# Substitutions in a nanobody modelled against Fe2+ transport system protein A

The starting design is a 125-residue nanobody directed at bacterial Fe2+ transport system protein A. Structures and outcomes are computed rather than measured, with each effect drawn from comparing predicted interfaces.

Target sequence: MAHAERQCDDCPALIDEECKVNGMVTLSSYRPGETGTIAQVCGNPEFRLRMMEMGFIRGTQVKVVKFAPLSDPIEFLIKGYHVTLRRDQANNIIMNQPEKAA

Starting nanobody: QVQLQESGGGTVQPGGSLKLSCSAAPETASRLQAMGWFRQAPGQEREFVAGINLYFGYTYYADSVKGRFTISRDNAMNAVYLQMNSVKAEDTAVYYCAADEISGPLDPERFYDYWGQGTQVTVSS

Predicted starting complex, target first:
């Protein structure tokens, strides 16, 4: 389970049977240039499998590269290649809190 | 279910050019983030040709077609094109359009959930 979470007033709540994400920091709250590590991937089983195949697994580093012109979708860099997710997809990706804040 | 339709296939002479098109129905096209082209010659496994990220425009090409083929998209993001230049006999194949609602690496076939029925390209030599 993720460690202490940073406050996120406008993070959307994500509902699925395997994860409760209220108050957690998700990848969708990150801005261009920010980097973090993945704590957990939530969502339906098909989404989780696809994300795992693309390297979105616990402990992996991901960086936000840029937003599309309407701020959705978002381009990420993971394991040396680019992945594009919509914000509602990125909300399923729970991020570890930065260690320096602890 | 997204429906993809290829067009533009046909016979072309070696060294010639051909342009393939692939379109998705407008009501479903906005969900797509990646599109690409694969091809299959008789007796061969289907292989990657070219792919494109529909929102950010980055592309990737199989080594065998680099410099000869160009993938592009229209502004409405509901169609992609494959401009085939300097074609060779080895380019003879059925060309399939593929698409997905997530864009990651563009070349693995397993990352594409939606497929067209294919269009034949024949390079007569």
């Amino acid at each position: 389970m993720a460690h202490a979470e940073r406050q996120c007033d406008d993070c959307p709540a994500l509902i699925d049977e395997e994860c409760k994400v209220n108050g957690m920091v998700t990848l969708s709250s990150y801005r261009p240039g920010e980097t973090g590590t993945i704590a957990q991937v939530c969502g339906n089983p098909e989404f989780r499998l696809r994300m795992m195949e693309m390297g979105f697994i616990r402990g992996t580093q991901v960086k936000v590269v840029k937003f599309a012109p309407l701020s959705d979708p978002i381009e990420f860099l993971i394991k040396g290649y680019h992945v594009t997710l919509r914000r509602d997809q990125a909300n399923n990706i729970i991020m570890n809190q930065p260690e320096k804040a602890a | 279910q997204v429906q993809l339709q290829e067009s533009g296939g046909g016979t072309v002479q070696p060294g010639g050019s051909l342009k393939l098109s692939c379109s998705a129905a407008p009501e479903t096209a906005s969900r797509l983030q990646a599109m690409g082209w694969f091809r299959q010659a008789p007796g061969q496994e289907r292989e990657f040709v070219a792919g494109i990220n529909l929102y950010f425009g980055y592309t990737y090409y199989a080594d065998s077609v680099k410099g000869r083929f160009t993938i592009s998209r229209d502004n409405a993001m509901n169609a992609v094109y494959l401009q085939m230049n300097s074609v060779k006999a080895e380019d003879t194949a059925v060309y399939y359009c593929a698409a997905d609602e997530i864009s990651g690496p563009l070349d693995p076939e397993r990352f594409y959930d939606y497929w067209g029925q294919g269009t034949q390209v024949t390079v007569s030599s």

Numbering is sequential along each chain, not by an antibody scheme. The binder's CDR3 spans target helix and strand: Ile102 rests on target Phe47, Met54 and Leu85, while Asp100 and Asp113 form salt bridges with target Arg50. In CDR2, Phe56 lies against the target's strands and an adjoining loop. CDR1 reaches target Thr84, Arg86 and Gln89.

Each step makes substitutions in the template, the best binder so far, and is compared with it.

## Step 1

Arg31→Gly, Asn53→Tyr and Tyr58→Glu are together expected to weaken the complex. In the template, Arg31's backbone hydrogen-bonds to target Arg86, Asn53 hydrogen-bonds to target Thr84, and Tyr58 rests on target His82. The variant cannot be placed reliably, so its contacts offer no explanation.

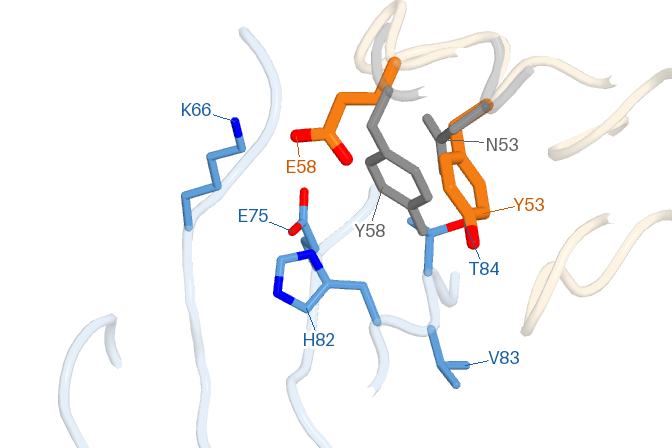
Tyr58→Glu and Asn53→Tyr near target Lys66, Glu75, His82 and Thr84, with old side chains gray, new ones orange and target residues blue. Dashes in these pictures mark polar contacts in a single prediction; the description keeps to bonds found in a majority of the models.

## Step 2

With Ile102→Thr, Ser103→Gly and Gly104→Val in CDR3, the target is predicted to be engaged far worse than by the template. No dependable pose emerges. Threonine offers less nonpolar surface to target Phe47, Met54 and Leu85, and glycine may loosen the backbone that pairs with target Thr84, but neither effect is isolated.

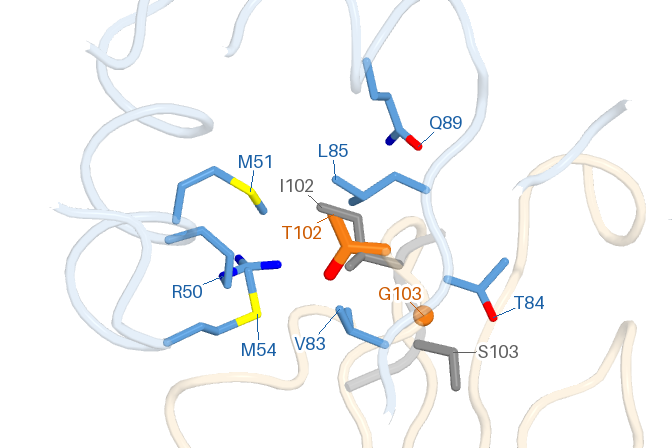
Ile102→Thr and Ser103→Gly near target Met54, Thr84 and Leu85.

## Step 3

In simulations, the Asn53→Tyr variant binds far less favorably than the template. A small amide that hydrogen-bonds to target Thr84 gives way to a large ring, and the pose becomes uncertain. With these neighbors, CDR2 apparently does not accommodate the exchange.

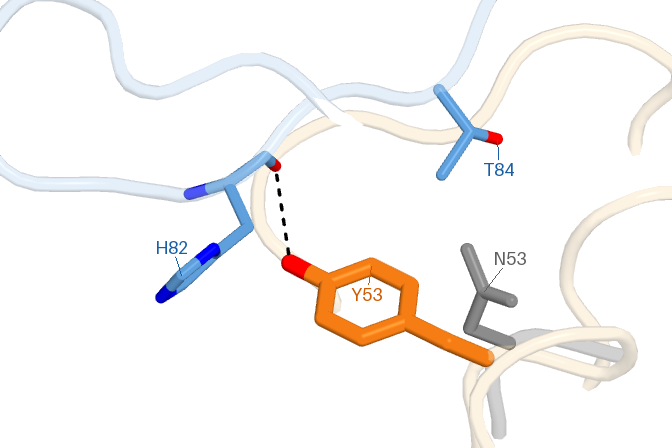
Asn53→Tyr beside target His82 and Thr84.

## Step 4

The computed effect of Asn53→Asp, Phe56→Val and Asp100→Thr is strongly unfavorable, with no settled pose. Valine probably cannot cover Phe56's broad patch, which includes target Phe67, Ala68 and Ile74. Threonine also lacks the charge that pairs Asp100 with target Arg50. Either loss could contribute, as could the new charge at 53.

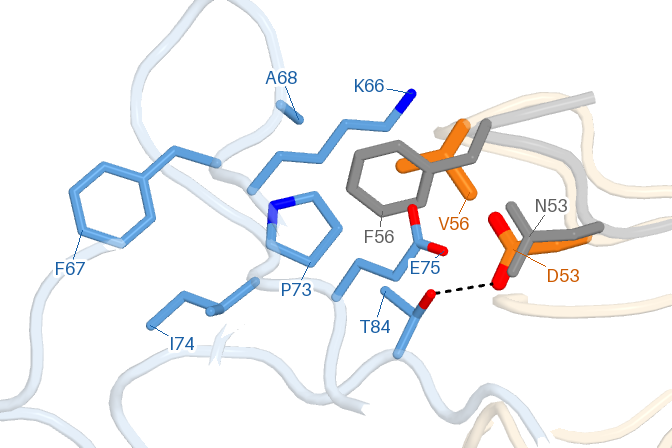
Phe56→Val and Asn53→Asp near target Phe67, Ile74, Glu75 and Thr84.

## Step 5

Following Arg31→Gln, Phe56→Leu and Tyr58→His, predicted affinity falls sharply relative to the template. The binder's position is unresolved. Leucine keeps position 56 hydrophobic but lacks a flat aromatic face, which may matter, although the other substitutions could share responsibility.

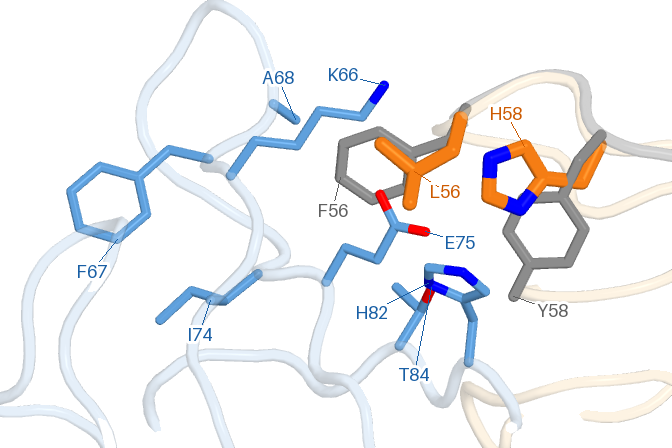
Phe56→Leu and Tyr58→His, overlaid on the template's pose near target Phe67, Ile74 and His82.

## Step 6

Ser30→Arg leaves the modelled interaction essentially undisturbed. Neither side chain at this CDR1 position touches the target consistently, so the added charge seems to find no partner. The starting design remains the template.

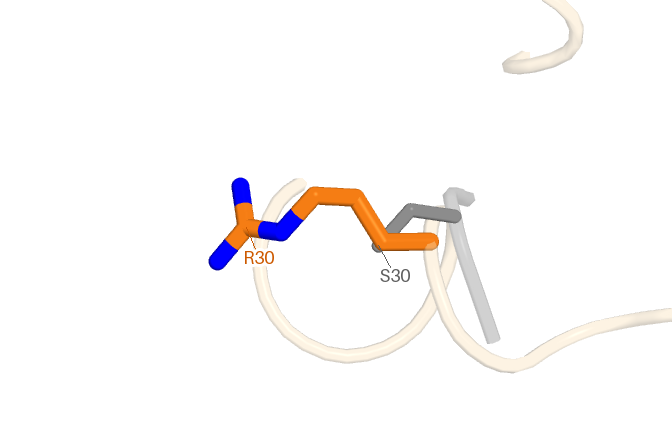
Ser30→Arg, with no target residue near enough to draw.

## Step 7

Note: Gln33→Trp is expected to weaken the complex greatly. Gln33, in CDR1, sits against target Thr84 and hydrogen-bonds to target Gln89. The variant has no credible pose, suggesting that a rigid indole cannot replace this slim, polar side chain.

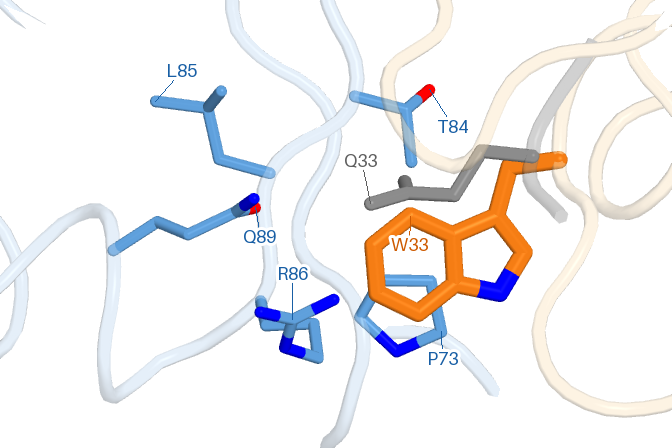
Gln33→Trp near target Thr84, Leu85 and Gln89.

## Step 8

With Asn53→Tyr, Tyr58→Glu and Ser103→Ala in place, the target is predicted to be engaged better, and this variant becomes the template.

Tyr53 lies against target His82 and Thr84 and hydrogen-bonds to the His82 backbone. Glu58 trades ring packing for a hydrogen bond to target His82 and a salt bridge with target Lys66, though it also approaches the like-charged target Glu75. Ala103 keeps the backbone pairing with target Thr84 and adds nonpolar contact there. Binder Gln33 gains a hydrogen bond to that threonine, while Arg31 loses its bond to target Arg86.

Tyr53 fared poorly alone, and also alongside Glu58 and Gly31 in step 1. The gain therefore appears to depend on the combination.

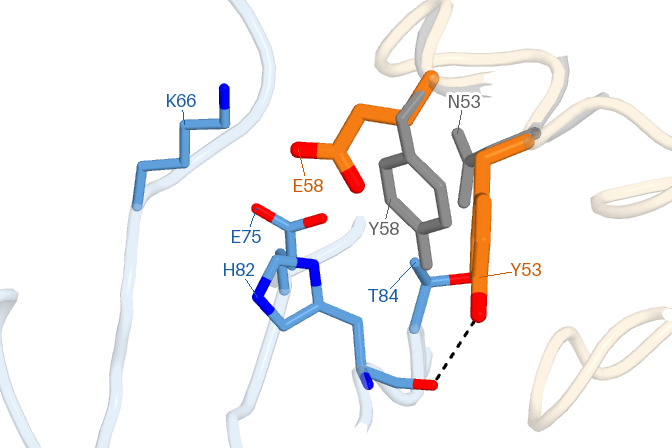
Tyr58→Glu and Asn53→Tyr near target Lys66, Glu75, His82 and Thr84, with the old binder overlaid on the new pose.

## Step 9

In simulations, the variant carrying Glu58→Asn, Ala103→Gln and Gly104→Gln binds far less favorably, without a reliable pose. Asparagine cannot form the salt bridge with target Lys66. The glutamines may also crowd CDR3 where it runs beside target Val83 and Thr84.

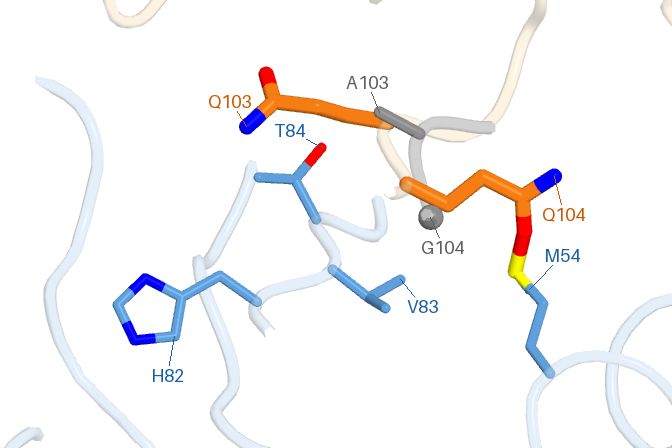
Ala103→Gln and Gly104→Gln near target Met54, His82, Val83 and Thr84.

## Step 10

Arg31→Lys, Glu101→Ser and Phe111→Leu have a strongly unfavorable computed effect and leave the pose uncertain. Arg31 and Glu101 only graze the target, whereas Phe111 covers target Arg50, Glu53 and Met54 on a helix. Losing that ring is a plausible cause, though it is not tested alone.

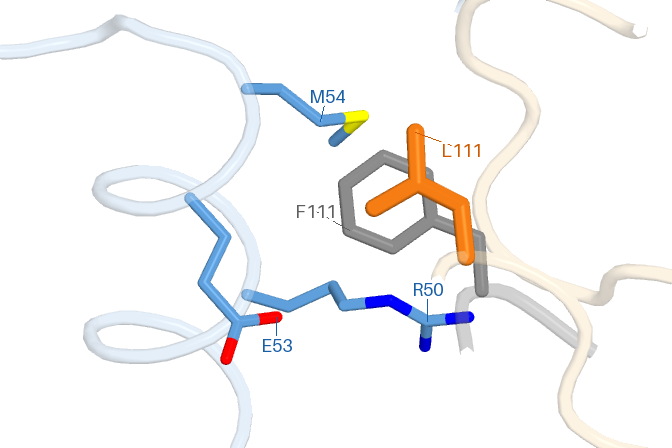
Phe111→Leu beside target Arg50, Glu53 and Met54.

## Step 11

Following Thr28→Arg, Arg31→Gly and Met35→Arg, predicted affinity increases, and all three CDR1 substitutions enter the template. Arg31 only brushed target Arg86, whereas Gly31 hydrogen-bonds to it through the backbone. Removing a positive side chain near another arginine may help. Positions 28 and 35 make no lasting target contact before or after, and the credit cannot be divided.

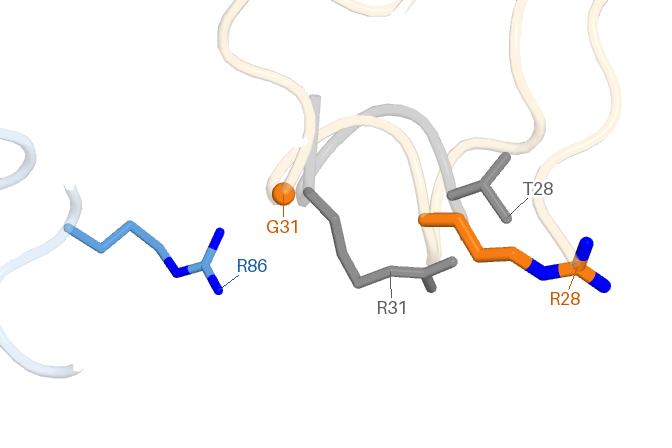
Arg31→Gly and Thr28→Arg, with target Arg86.

## Step 12

Leu54→Trp reinforces the modelled interaction and is carried forward. Neither residue at this CDR2 position contacts the target steadily, and the backbone hydrogen bonds from binder Gly31 to target Arg86 and from binder Glu101 to target Gln89 disappear. The contacts do not explain the gain.

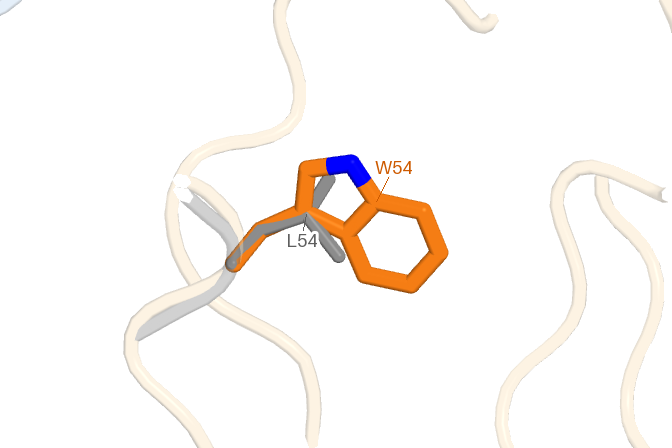
Leu54→Trp, with no target residue in drawing range.

## Step 13

Note: Tyr55→Arg, Phe56→Tyr and Pro105→Thr are expected to weaken the complex greatly. No trustworthy pose results. In the template, Tyr55 and Phe56 both touch target Pro73, and Pro105 rests on target Tyr81. Each substitution adds polarity to a packing contact, which may be costly to bury.

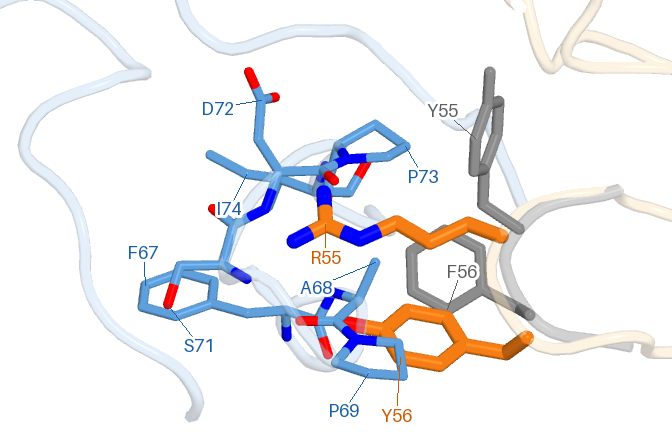
Phe56→Tyr and Tyr55→Arg, overlaid on the template's pose near target Phe67, Ala68, Pro73 and Ile74.

## Step 14

With Tyr55→Asp, Pro105→Ala and Arg110→Pro, the target is predicted to be engaged far worse, and the binder finds no definite position. The substitutions remove ring contacts with target Pro73 and Tyr81. Arg110 only skims target Arg50, but a proline there could reshape CDR3.

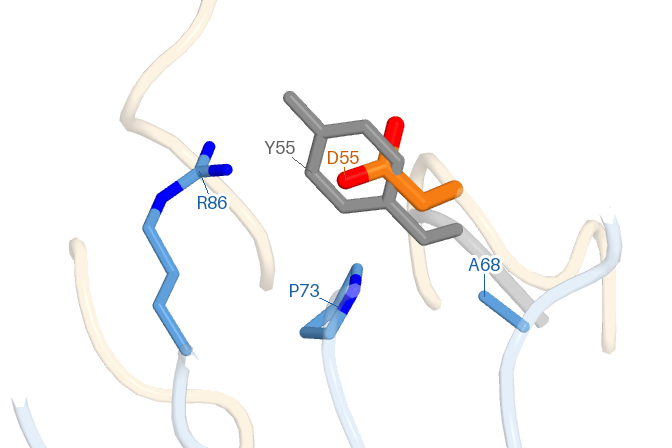
Tyr55→Asp near target Ala68, Pro73 and Arg86.

## Step 15

In simulations, the Phe56→His variant binds far less favorably and loses a dependable pose. This isolates position 56. Histidine is aromatic but smaller and more polar, so the patch around target Phe67, Ala68, Pro73 and Ile74 seems to favor phenylalanine's size and nonpolar face together.

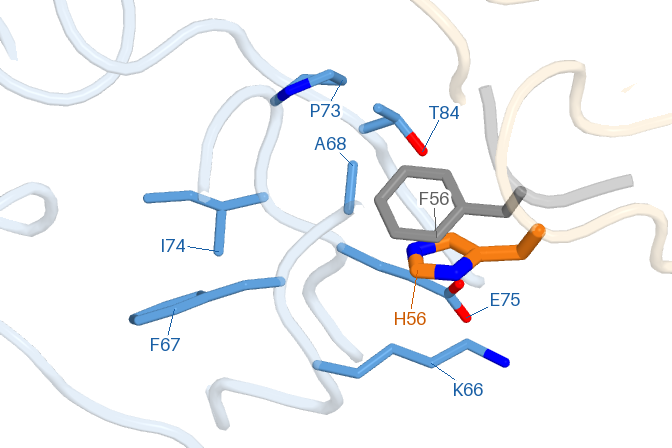
Phe56→His beside target Phe67, Ala68, Pro73 and Ile74.

## Step 16

The computed effect of Tyr53→Arg, Phe56→Asn and Pro105→Leu is strongly unfavorable. Arg53 retains the backbone bond and packing with target His82 and hydrogen-bonds to target Thr84, while Leu105 still meets target Tyr81. Asn56, however, merely grazes target Glu75.

Binder Tyr55 gains contacts with target Ala68, Glu75 and Thr84, but Gln33 loses its hold on target Thr84, Leu85 and Gln89. The vacated Phe56 patch is a likely contributor, consistent with step 15.

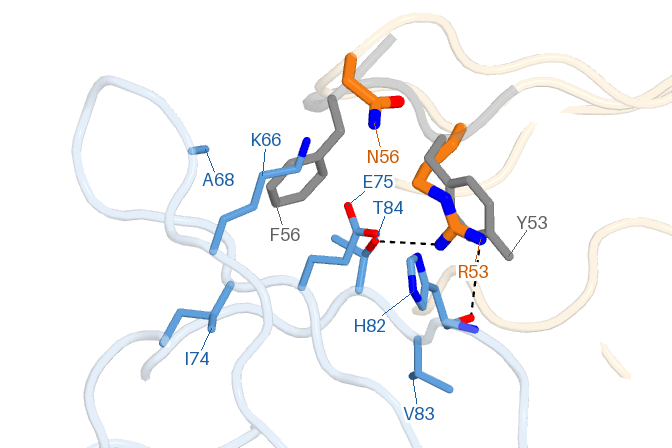
Phe56→Asn and Tyr53→Arg near target Ile74, Glu75, His82 and Thr84.

## Step 17

Following Tyr53→Leu, predicted affinity decreases. Leucine still touches target Thr84 but gives up both the packing and the backbone hydrogen bond with target His82. In this template, tyrosine's reach and hydroxyl appear useful.

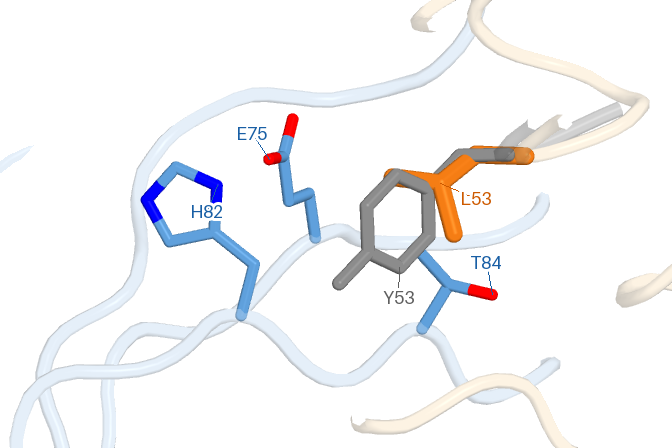
Tyr53→Leu near target Glu75, His82 and Thr84.

## Step 18

Glu58→Arg, Asp100→Trp and Ile102→Tyr severely undermine the modelled interaction, leaving no reliable pose. The acidic partners of target Lys66 and Arg50 both vanish, and Arg58 may repel that lysine. Tyrosine could also overfill the space at target Phe47, Met54 and Leu85.

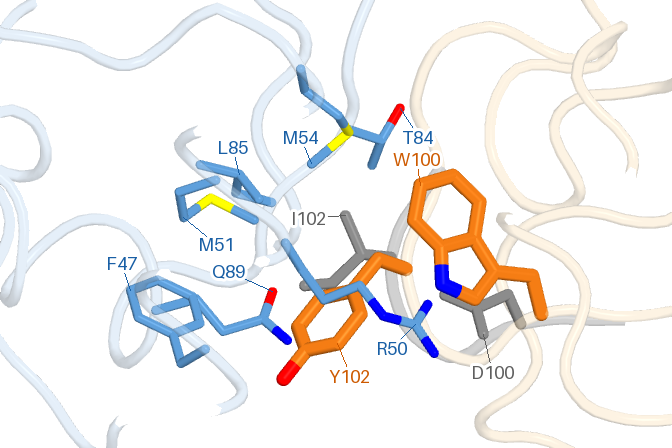
Ile102→Tyr and Asp100→Trp near target Phe47, Arg50, Met54 and Leu85.

## Step 19

Note: Ile102→Leu is expected to weaken the complex. Leucine lies against target Arg50 instead of target Phe47, Met54 and Leu85. Because the two side chains are isomers, the difference points to shape, with isoleucine's branching apparently fitting this hydrophobic site better.

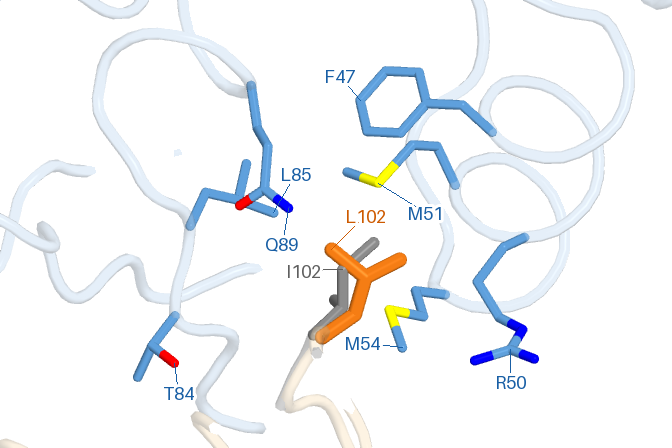
Ile102→Leu near target Phe47, Arg50, Met54 and Leu85.

## What the predictions favor

The best design is the template from step 12, carrying Thr28→Arg, Arg31→Gly, Met35→Arg, Asn53→Tyr, Leu54→Trp, Tyr58→Glu and Ser103→Ala. It is predicted to bind far better than the start, with a confidently modelled interface.

Final nanobody: QVQLQESGGGTVQPGGSLKLSCSAAPERASGLQARGWFRQAPGQEREFVAGIYWYFGETYYADSVKGRFTISRDNAMNAVYLQMNSVKAEDTAVYYCAADEIAGPLDPERFYDYWGQGTQVTVSS

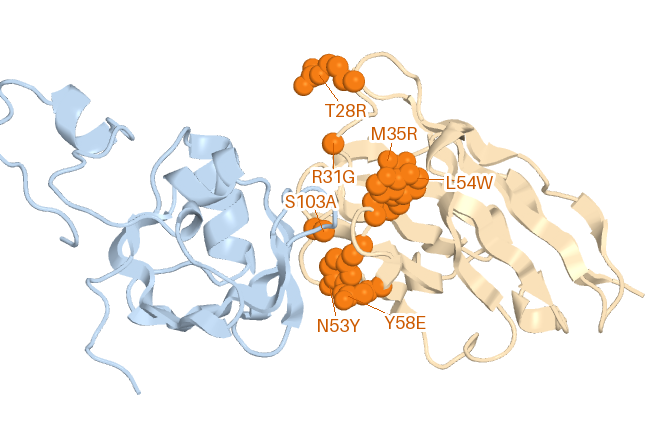
The final complex, with the target pale blue, the binder pale orange and side chains that differ from the start as orange spheres.

The predictions favor two well-fitted hydrophobic anchors on the binder: phenylalanine at 56, against target Phe67, Ala68, Pro73 and Ile74, and isoleucine at 102, against target Phe47, Met54 and Leu85. Around target Thr84, they favor a slim, polar glutamine at 33 and the combination of Tyr53, Glu58 and Ala103, which also engages target His82 and Lys66.

The best design keeps acidic Asp100 and Asp113 opposite target Arg50, and rings at 55, 105 and 111 against target Pro73, Tyr81 and Met54, respectively. Support for these is weaker, since none is changed alone. Binder Glu58 and Asp113 also remain close to like charges at target Glu75 and Glu46.

The predictions argue against a smaller or more polar residue at 56, even a conservative swap to leucine at 102, tryptophan at 33, and introducing Tyr53 without its accompanying substitutions.